# Side chain by side chain: a minibinder for a putative nucleic-acid-binding protein

Our target was a putative nucleic-acid-binding protein from bacteria.

Target sequence: MAGPGTGTIYMTAKIFIDTNILVYALDQYDPEKQHKSRTILRQVAQGPGGVISTQVMQEFYVTATKKLEVDALIVKDILHSFSHFEVVLILPEIIDRAIDCQVLNKISFWDALIVSAAQSARCGKIWTEDLNPGQIFQGVKVENPLIL

Starting binder sequence: NVLPPKERAEALKKMAFFALLIGNDELAEEALRLAREGAEEAGGEAEEIYRSALRVSRIWKEIIDRRR

Predicted starting complex, target first:
Amino acid sequence: MAGPGTGTIYMTAKIFIDTNILVYALDQYDPEKQHKSRTILRQVAQGPGGVISTQVMQEFYVTATKKLEVDALIVKDILHSFSHFEVVLILPEIIDRAIDCQVLNKISFWDALIVSAAQSARCGKIWTEDLNPGQIFQGVKVENPLIL
Amino acid sequence: NVLPPKERAEALKKMAFFALLIGNDELAEEALRLAREGAEEAGGEAEEIYRSALRVSRIWKEIIDRRR
């Protein structure tokens, strides 16, 4: 697959972006992952577009304010910029399917919510550091874009 | 001019912050250049939004680009 910025880099499916990738894009304590995350996010912006959920937004706020100690009002401004993503609302139907997913696949509820939201938005891929890379959950392939 | 001045300033602020998040320096600098121009020409709420975009972006660059 061609790298970022090369001609028509066709990614046919939408990509769900997990919280950790967005958090790593902020500065601080892991500049290597920050660089990789920013590169990944630029690829998404040049291609099919990224998808997140209201759960991702909530988790981002908590992590950015508590772990990274960024001022809450600055994080609020950052969250406004997330309107550039497609944002999935975590509706009761998504929760219901996430519970089924958790039980069937024996993953955490929070990971199952990510899978359920990605499926709801018809994403082909989930980009996350978690879950097992290469695994397919209900038609959605998990990849870890932070490794080879 | 498709957007009212306040909404245009908000859109530019969001674009600047998104560009900073993804490390698109060219887009970020263009958005901030436009915010600086807007702050010089606009009044009221739009001016304050442009100035806020510039202020927060400076703080954000310190947070994002700081190295250990």

Every structure and every effect on binding described here came from computation, not from measurement.

## Candidate 1

We began with two binder mutations, F to H at position 17 and R to N at position 66. F17, in helix 1, rested against target D77, while R66, in helix 3, grazed target Q28. Carrying both, the binder was predicted to be about as strong as the starting design, which remained our baseline.

H17 only brushed target D77 and S81, whereas N66 settled against Q28. A small loss and a small gain may have cancelled.

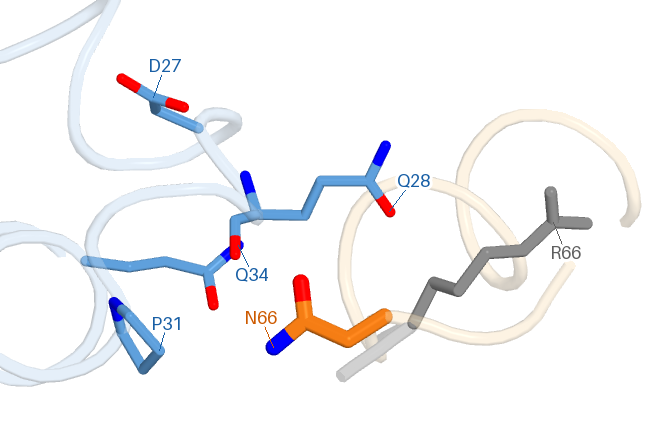
R to N at position 66, with the old side chain gray, the new one orange, and target D27, Q28, P31 and Q34 blue. In every panel, a dashed line is a polar contact in that particular model; only those that persist from model to model count as bonds in the text.

## Candidate 2

Next came L to F at position 21 and R to G at position 67. L21, in helix 1, lay against target A25, L26 and F82; R67, in helix 3, had no stable partner. With these applied, predicted binding went up, and both entered the baseline.

F21 kept the leucine's partners, added target L22, L41, F60 and I78, and made a backbone hydrogen bond to R38. G67 made no lasting contact. The larger ring probably filled this hydrophobic pocket better, although neither mutation was tested alone.

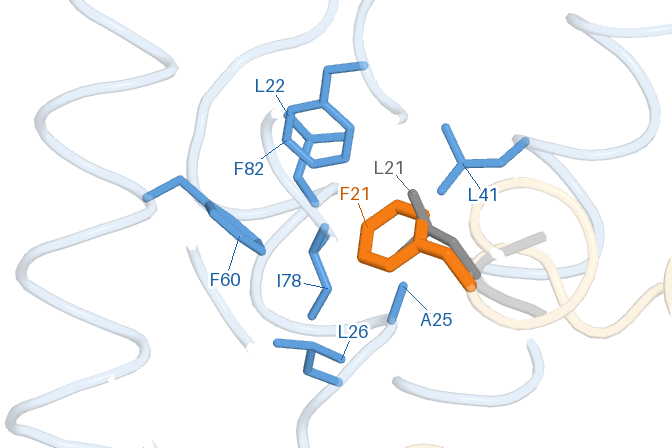
L to F at position 21, among target L22, A25, L26, L41, F60, I78 and F82.

## Candidate 3

Here we had F to N at position 18, F to H at position 21 and I to V at position 59. F18, in helix 1, covered target S81, H84 and F85; F21 occupied the pocket; and I59, in helix 3, met target I74. Predicted affinity stood far below the baseline's.

The binder could not be placed reliably. Replacing two hydrophobic rings with polar groups plausibly removed its anchors.

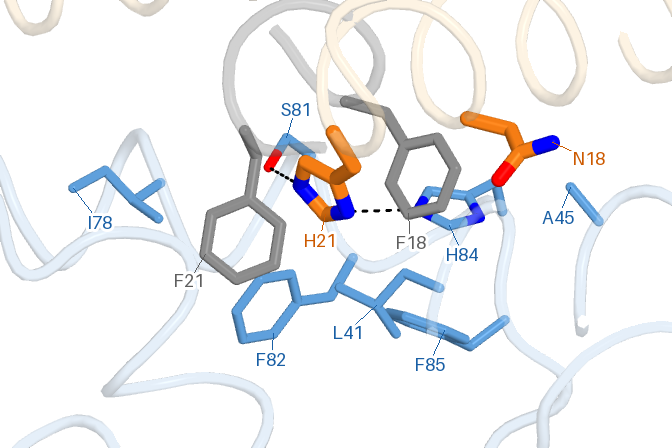
F to H at position 21 and F to N at position 18, with target I78, F82, H84 and F85.

## Candidate 4

Those two rings, one against target H84 and F85 and one in the pocket, changed again: F to V at position 18 and F to D at position 21. In the model, this variant seemed to bind far less strongly than the baseline.

No dependable bound arrangement emerged. Burying aspartate's charge among hydrophobic residues was probably costly, and valine offered less surface than phenylalanine.

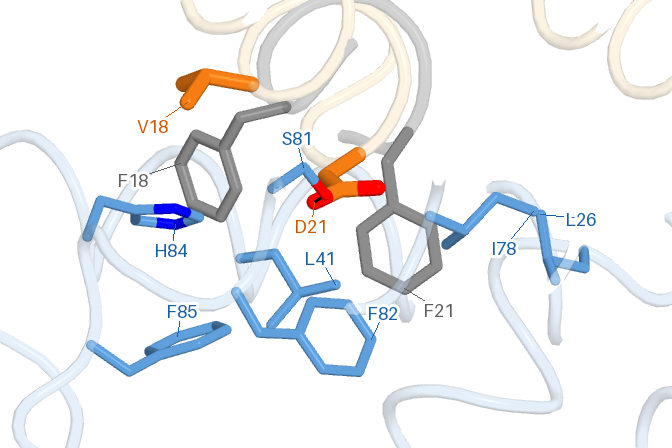
F to D at position 21 and F to V at position 18, with target L26, F82, H84 and F85.

## Candidate 5

On either side of binder F21 came L to P at position 20 and I to V at position 22. L20 skimmed target R38; I22 leaned on target L41 and R42, with a backbone hydrogen bond to R42. With these mutations made, the baseline was predicted to be much the better binder.

The variant's placement was uncertain. Proline lacks the backbone NH that helices rely on and may have distorted helix 1, though the shorter valine could also have contributed.

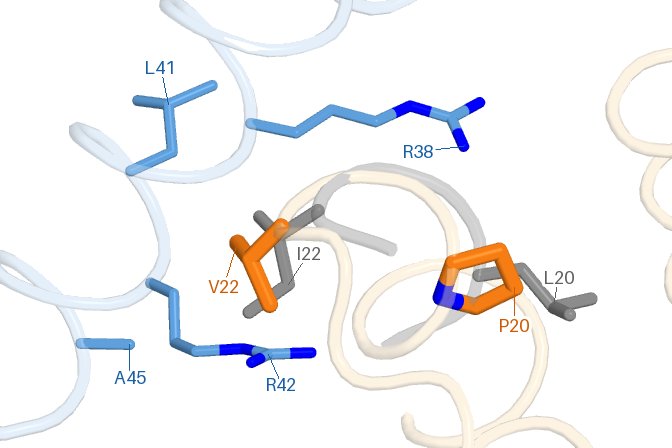
I to V at position 22 and L to P at position 20, with target R38, L41, R42 and A45.

## Candidate 6

A single mutation, F to Y at position 18, added a hydroxyl to the ring lying on target S81, H84 and F85. Carrying it, the binder was predicted to be weaker than the baseline.

Y18 kept H84 and F85 but lost S81, while binder M15 gained contact with H84. Perhaps the hydroxyl shifted the ring or was costly to shield from water.

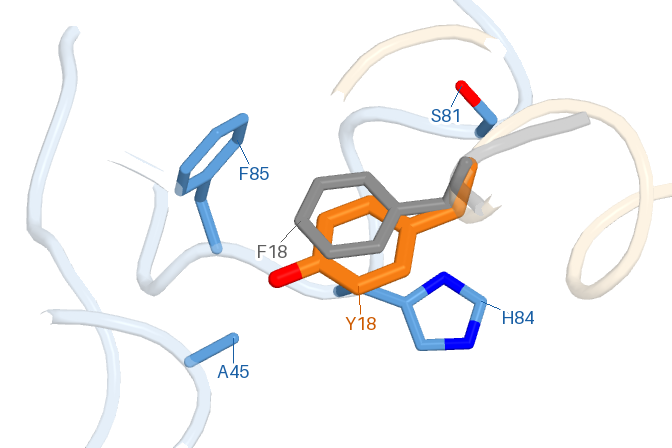
F to Y at position 18, beside target A45, S81, H84 and F85.

## Candidate 7

Staying on helix 1, we had K to L at position 14 and F to Y at position 17. K14 lightly touched target H80, S81, S83 and H84, and F17 met target D77. With both applied, computed binding stayed roughly flat, and neither was kept.

L14 rested on H80, and Y17 still met D77. These positions apparently tolerated some chemical variety.

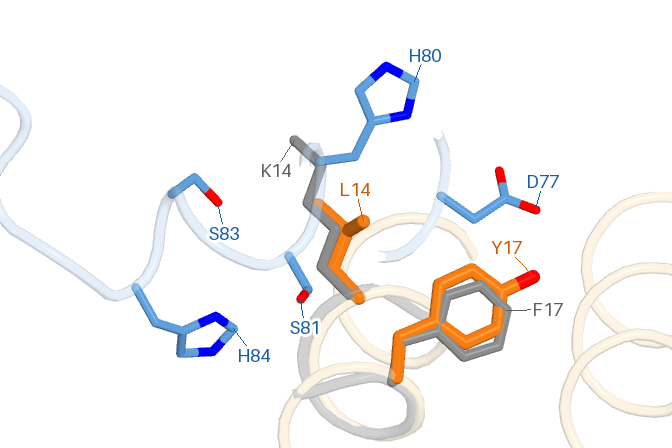
K to L at position 14 and F to Y at position 17, near target D77, H80 and S81.

## Candidate 8

This candidate combined F to Q at position 18, F to V at position 21 and N to D at position 24. The rings held the target's H84 patch and its pocket, while N24, in a binder loop, grazed target R42. Modelled affinity stood far below the baseline's.

There was no trustworthy complex to inspect, but losing both rings was the likeliest cause.

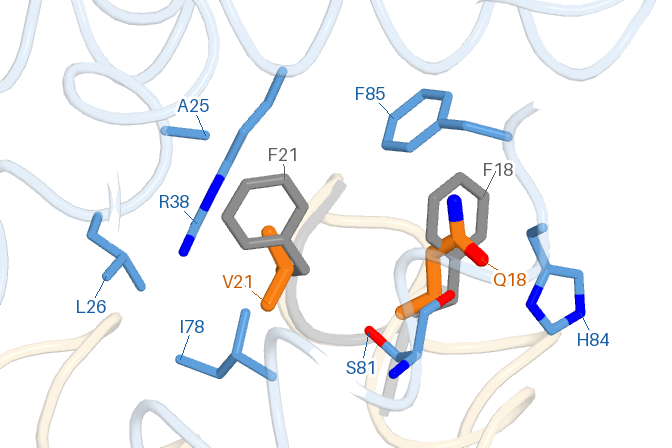
F to V at position 21 and F to Q at position 18, overlaid on the baseline's pose near target A25, L26, H84 and F85.

## Candidate 9

Then came F to N at position 18 and F to V at position 21, replacing only the rings on the target's H84 patch and in its pocket. This variant appeared, by prediction, to bind far more weakly than the baseline.

Again its position was unresolved. Valine retained hydrophobic character, but was probably too small to hold the site with the other ring gone.

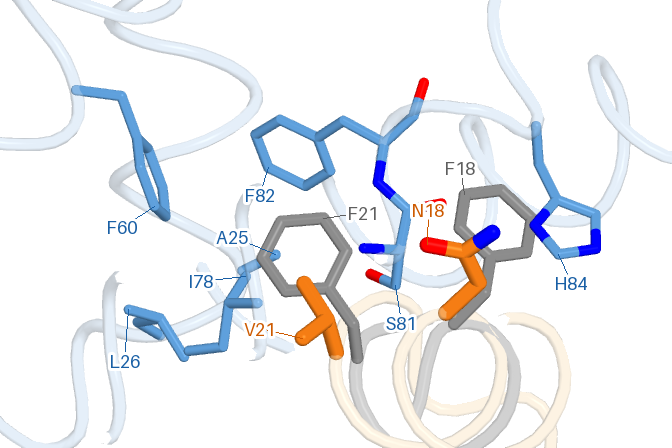
F to V at position 21 and F to N at position 18, overlaid on the baseline's pose near target F60, I78, F82 and H84.

## Candidate 10

Three mutations followed: K to G at position 13, I to V at position 59 and R to N at position 66. K13, in helix 1, brushed target D77, I59 pressed on target I74, and R66 skimmed target Q28. Once these went ahead, the baseline was predicted to be the better binder.

G13 had no steady partner, while V59 and N66 kept the old contacts. Glycine may have both loosened the helix and removed an attraction to D77, though its effect was not isolated.

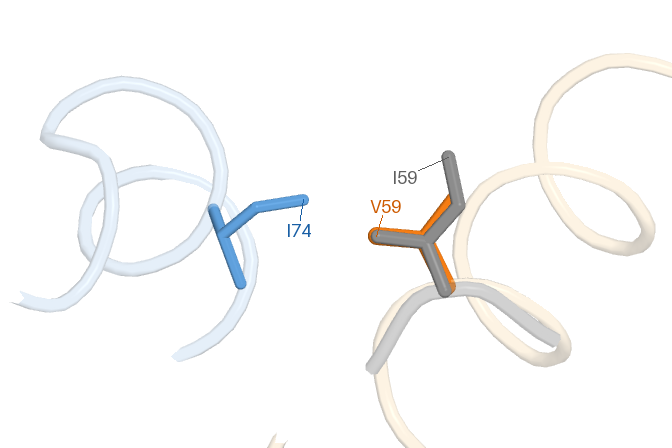
I to V at position 59, beside target I74.

## Candidate 11

L to V at position 20 shortened a helix 1 residue that only grazed target R38. Carrying it, the binder was predicted to be stronger, and it became the baseline.

V20 made a backbone hydrogen bond to R38. Binder K13, F17 and I64 gained packing against target D77, I78 and R38, respectively, while binder D65 lost its salt bridge to R38. Such scattered changes suggested that the binder had seated itself a little differently.

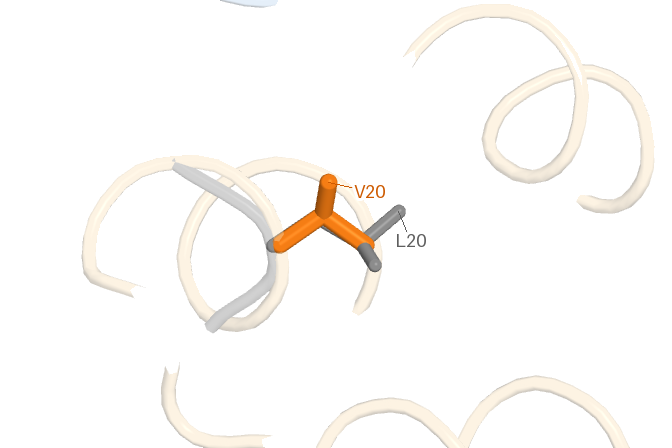
L to V at position 20, with no target residue near enough to draw.

## Candidate 12

F to V at position 17 replaced the ring that now lay on target D77 and I78. With this applied, predicted binding went down from the baseline.

V17 touched target I78 and S81, and binder V56 picked up D77. Those contacts apparently did not make up for the ring's broader surface.

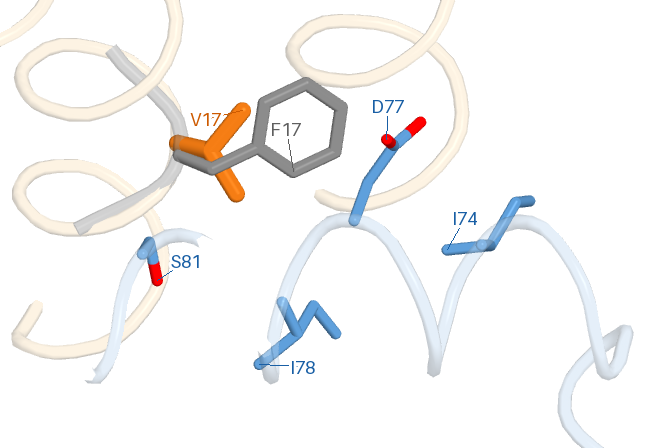
F to V at position 17, near target I74, D77, I78 and S81.

## Candidate 13

M to L at position 15 altered a helix 1 residue in glancing contact with target H84. Computed affinity stood below the baseline's.

L15 touched H84 just as lightly. Elsewhere, binder K13 lost its packing and salt bridge with target D77, and binder F17 lost target I78, although binder D65 regained its bridge to target R38. The cost was probably indirect.

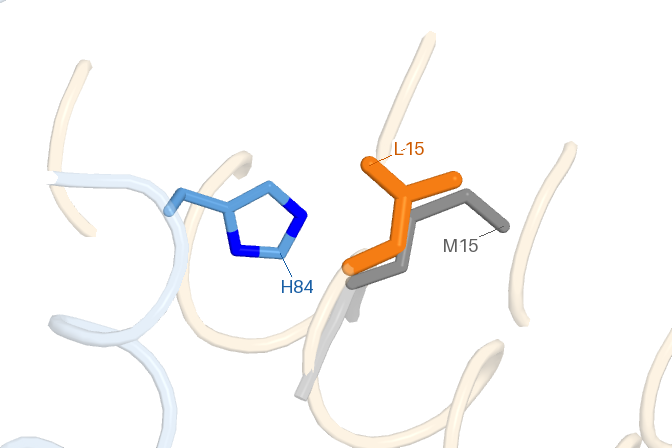
M to L at position 15, beside target H84.

## Candidate 14

F to V at position 17 returned, alongside W to L at position 60 and R to Q at position 68. F17 lay on target D77 and I78; W60, in helix 3, had no steady contact in this baseline; and the terminal R68 brushed target Q28 and P31. In the model, this variant seemed to bind more strongly, and all three mutations entered the baseline.

V17 met target I78 and S81, L60 also reached I78, and Q68 hydrogen-bonded to target Q34. Binder V56 gained target D77, and binder I64 gained a backbone hydrogen bond to Q34, while binder G23 lost its own to target R42. Since V17 alone had lowered predicted binding, the benefit probably involved L60, Q68 or both, perhaps with the two smaller hydrophobic side chains fitting together around I78.

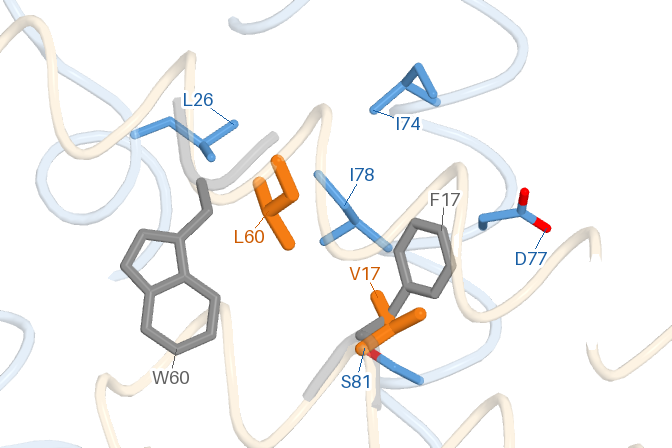
F to V at position 17 and W to L at position 60, with target L26, I74, D77, I78 and S81.

## Candidate 15

Next were F to Y at position 21 and G to E at position 67. F21 filled the pocket, and G67 skimmed target Q28, P31 and Q34. With both made, the baseline was roughly matched in predicted binding, and it stayed.

Y21 hydrogen-bonded to the backbone of target L22 and traded target F60 for L41. E67 found no stable partner, binder F18 gained target F82, and binder Q68 lost its bond to Q34. The pocket may have accepted the hydroxyl because it could offer a hydrogen bond.

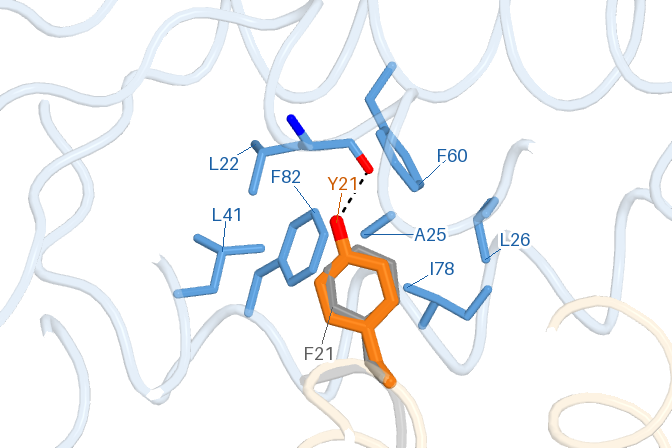
F to Y at position 21, among target L22, A25, L26, L41, F60, I78 and F82.

## Candidate 16

Here we had M to Y at position 15, F to Q at position 18 and G to Y at position 67. M15 now lacked a steady contact, F18 covered target S81, H84 and F85, and G67 grazed target Q28, P31 and Q34. Carrying these, the binder was predicted to be weaker than the baseline.

Neither tyrosine engaged the target consistently. Q18 packed against H84 and hydrogen-bonded to it, but lost S81 and F85. That bond was probably a poor exchange for aromatic packing.

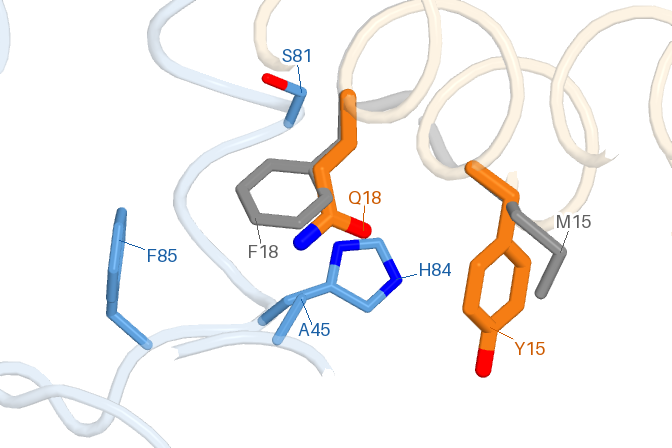
F to Q at position 18 and M to Y at position 15, with target A45, S81, H84 and F85.

## Candidate 17

Two neighbours changed together, K to I at position 13 and K to V at position 14. K13 formed a salt bridge with target D77, and K14 lay along target H80 and S81. With both applied, predicted binding fell far below the baseline's.

I13 had no lasting contact, V14 kept only S81, and binder V17 lost target I78. The missing salt bridge was a likely cause, and adjacent beta-branched residues may also have strained the helix.

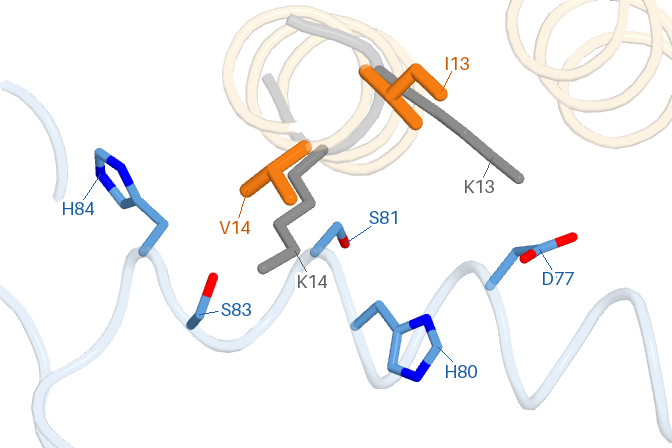
K to V at position 14 and K to I at position 13, near target D77, H80 and S81.

## Candidate 18

N to E at position 24 came with G to T at position 67. N24 brushed target R42, and G67 lightly touched target Q28, P31 and Q34. Predicted affinity stood about level with that of the baseline, which was retained.

E24 rested against R42, and T67 grazed Q28. Binder Q68 exchanged its hydrogen bond to Q34 for packing on target Y29, so gains and losses may have balanced.

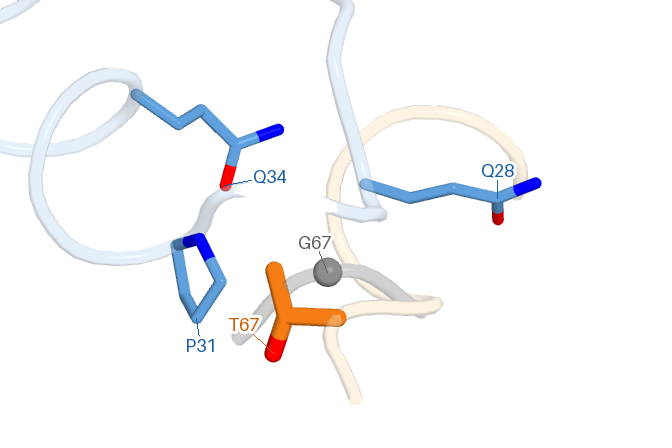
G to T at position 67, near target Q28, P31 and Q34.

## Candidate 19

N to D at position 24 put a negative charge on the loop residue that skimmed target R42. In the model, this variant seemed to bind about as strongly as the baseline, and it was not kept.

D24 still only grazed R42, probably too loosely for the opposite charges to matter.

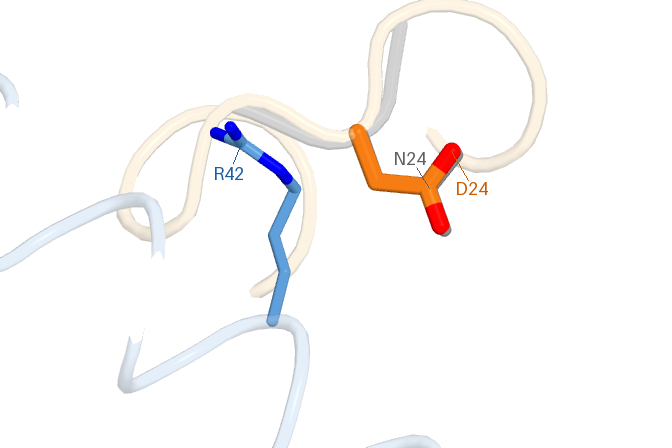
N to D at position 24, beside target R42.

## What the predictions favored

The best design overall was candidate 14, predicted to bind far better than the start. Its accumulated mutations gave it V17, V20, F21, L60, G67 and Q68.

Final binder sequence: NVLPPKERAEALKKMAVFAVFIGNDELAEEALRLAREGAEEAGGEAEEIYRSALRVSRILKEIIDRGQ

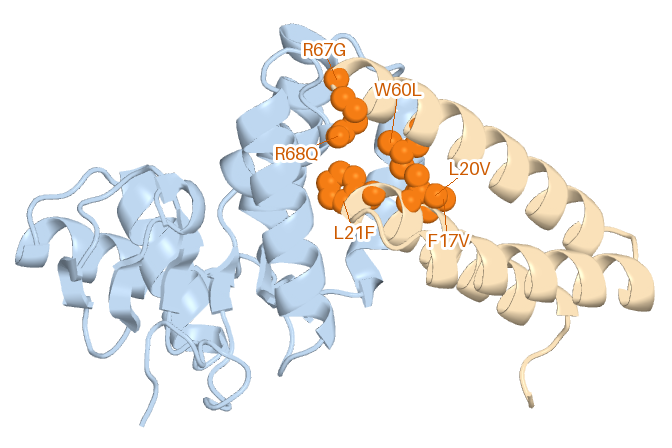
The final complex, with the target pale blue, the binder pale orange, and side chains that differ from the start as orange spheres.

So what did this target want? Above all, the predictions favored two aromatic anchors on binder helix 1. Position 21 suited phenylalanine, with tyrosine apparently tolerated, in the pocket around target L26, I78 and F82. Position 18, against target S81, H84 and F85, preferred phenylalanine even to tyrosine.

Around these anchors, they favored lysine at position 13 for target D77, methionine over leucine at 15, and valine over leucine at 20. Binder I22 supplied hydrophobic packing on target L41 and R42, and helix 3 laid V56, I59, L60 and I63 along target V70, I74 and I78. Valine at position 17 was favored only in company with L60 and Q68, while positions 24, 66 and 67 appeared permissive.

The predictions argued against replacing both anchors with small or polar residues, and against combinations that put proline inside helix 1 or removed the lysine at position 13.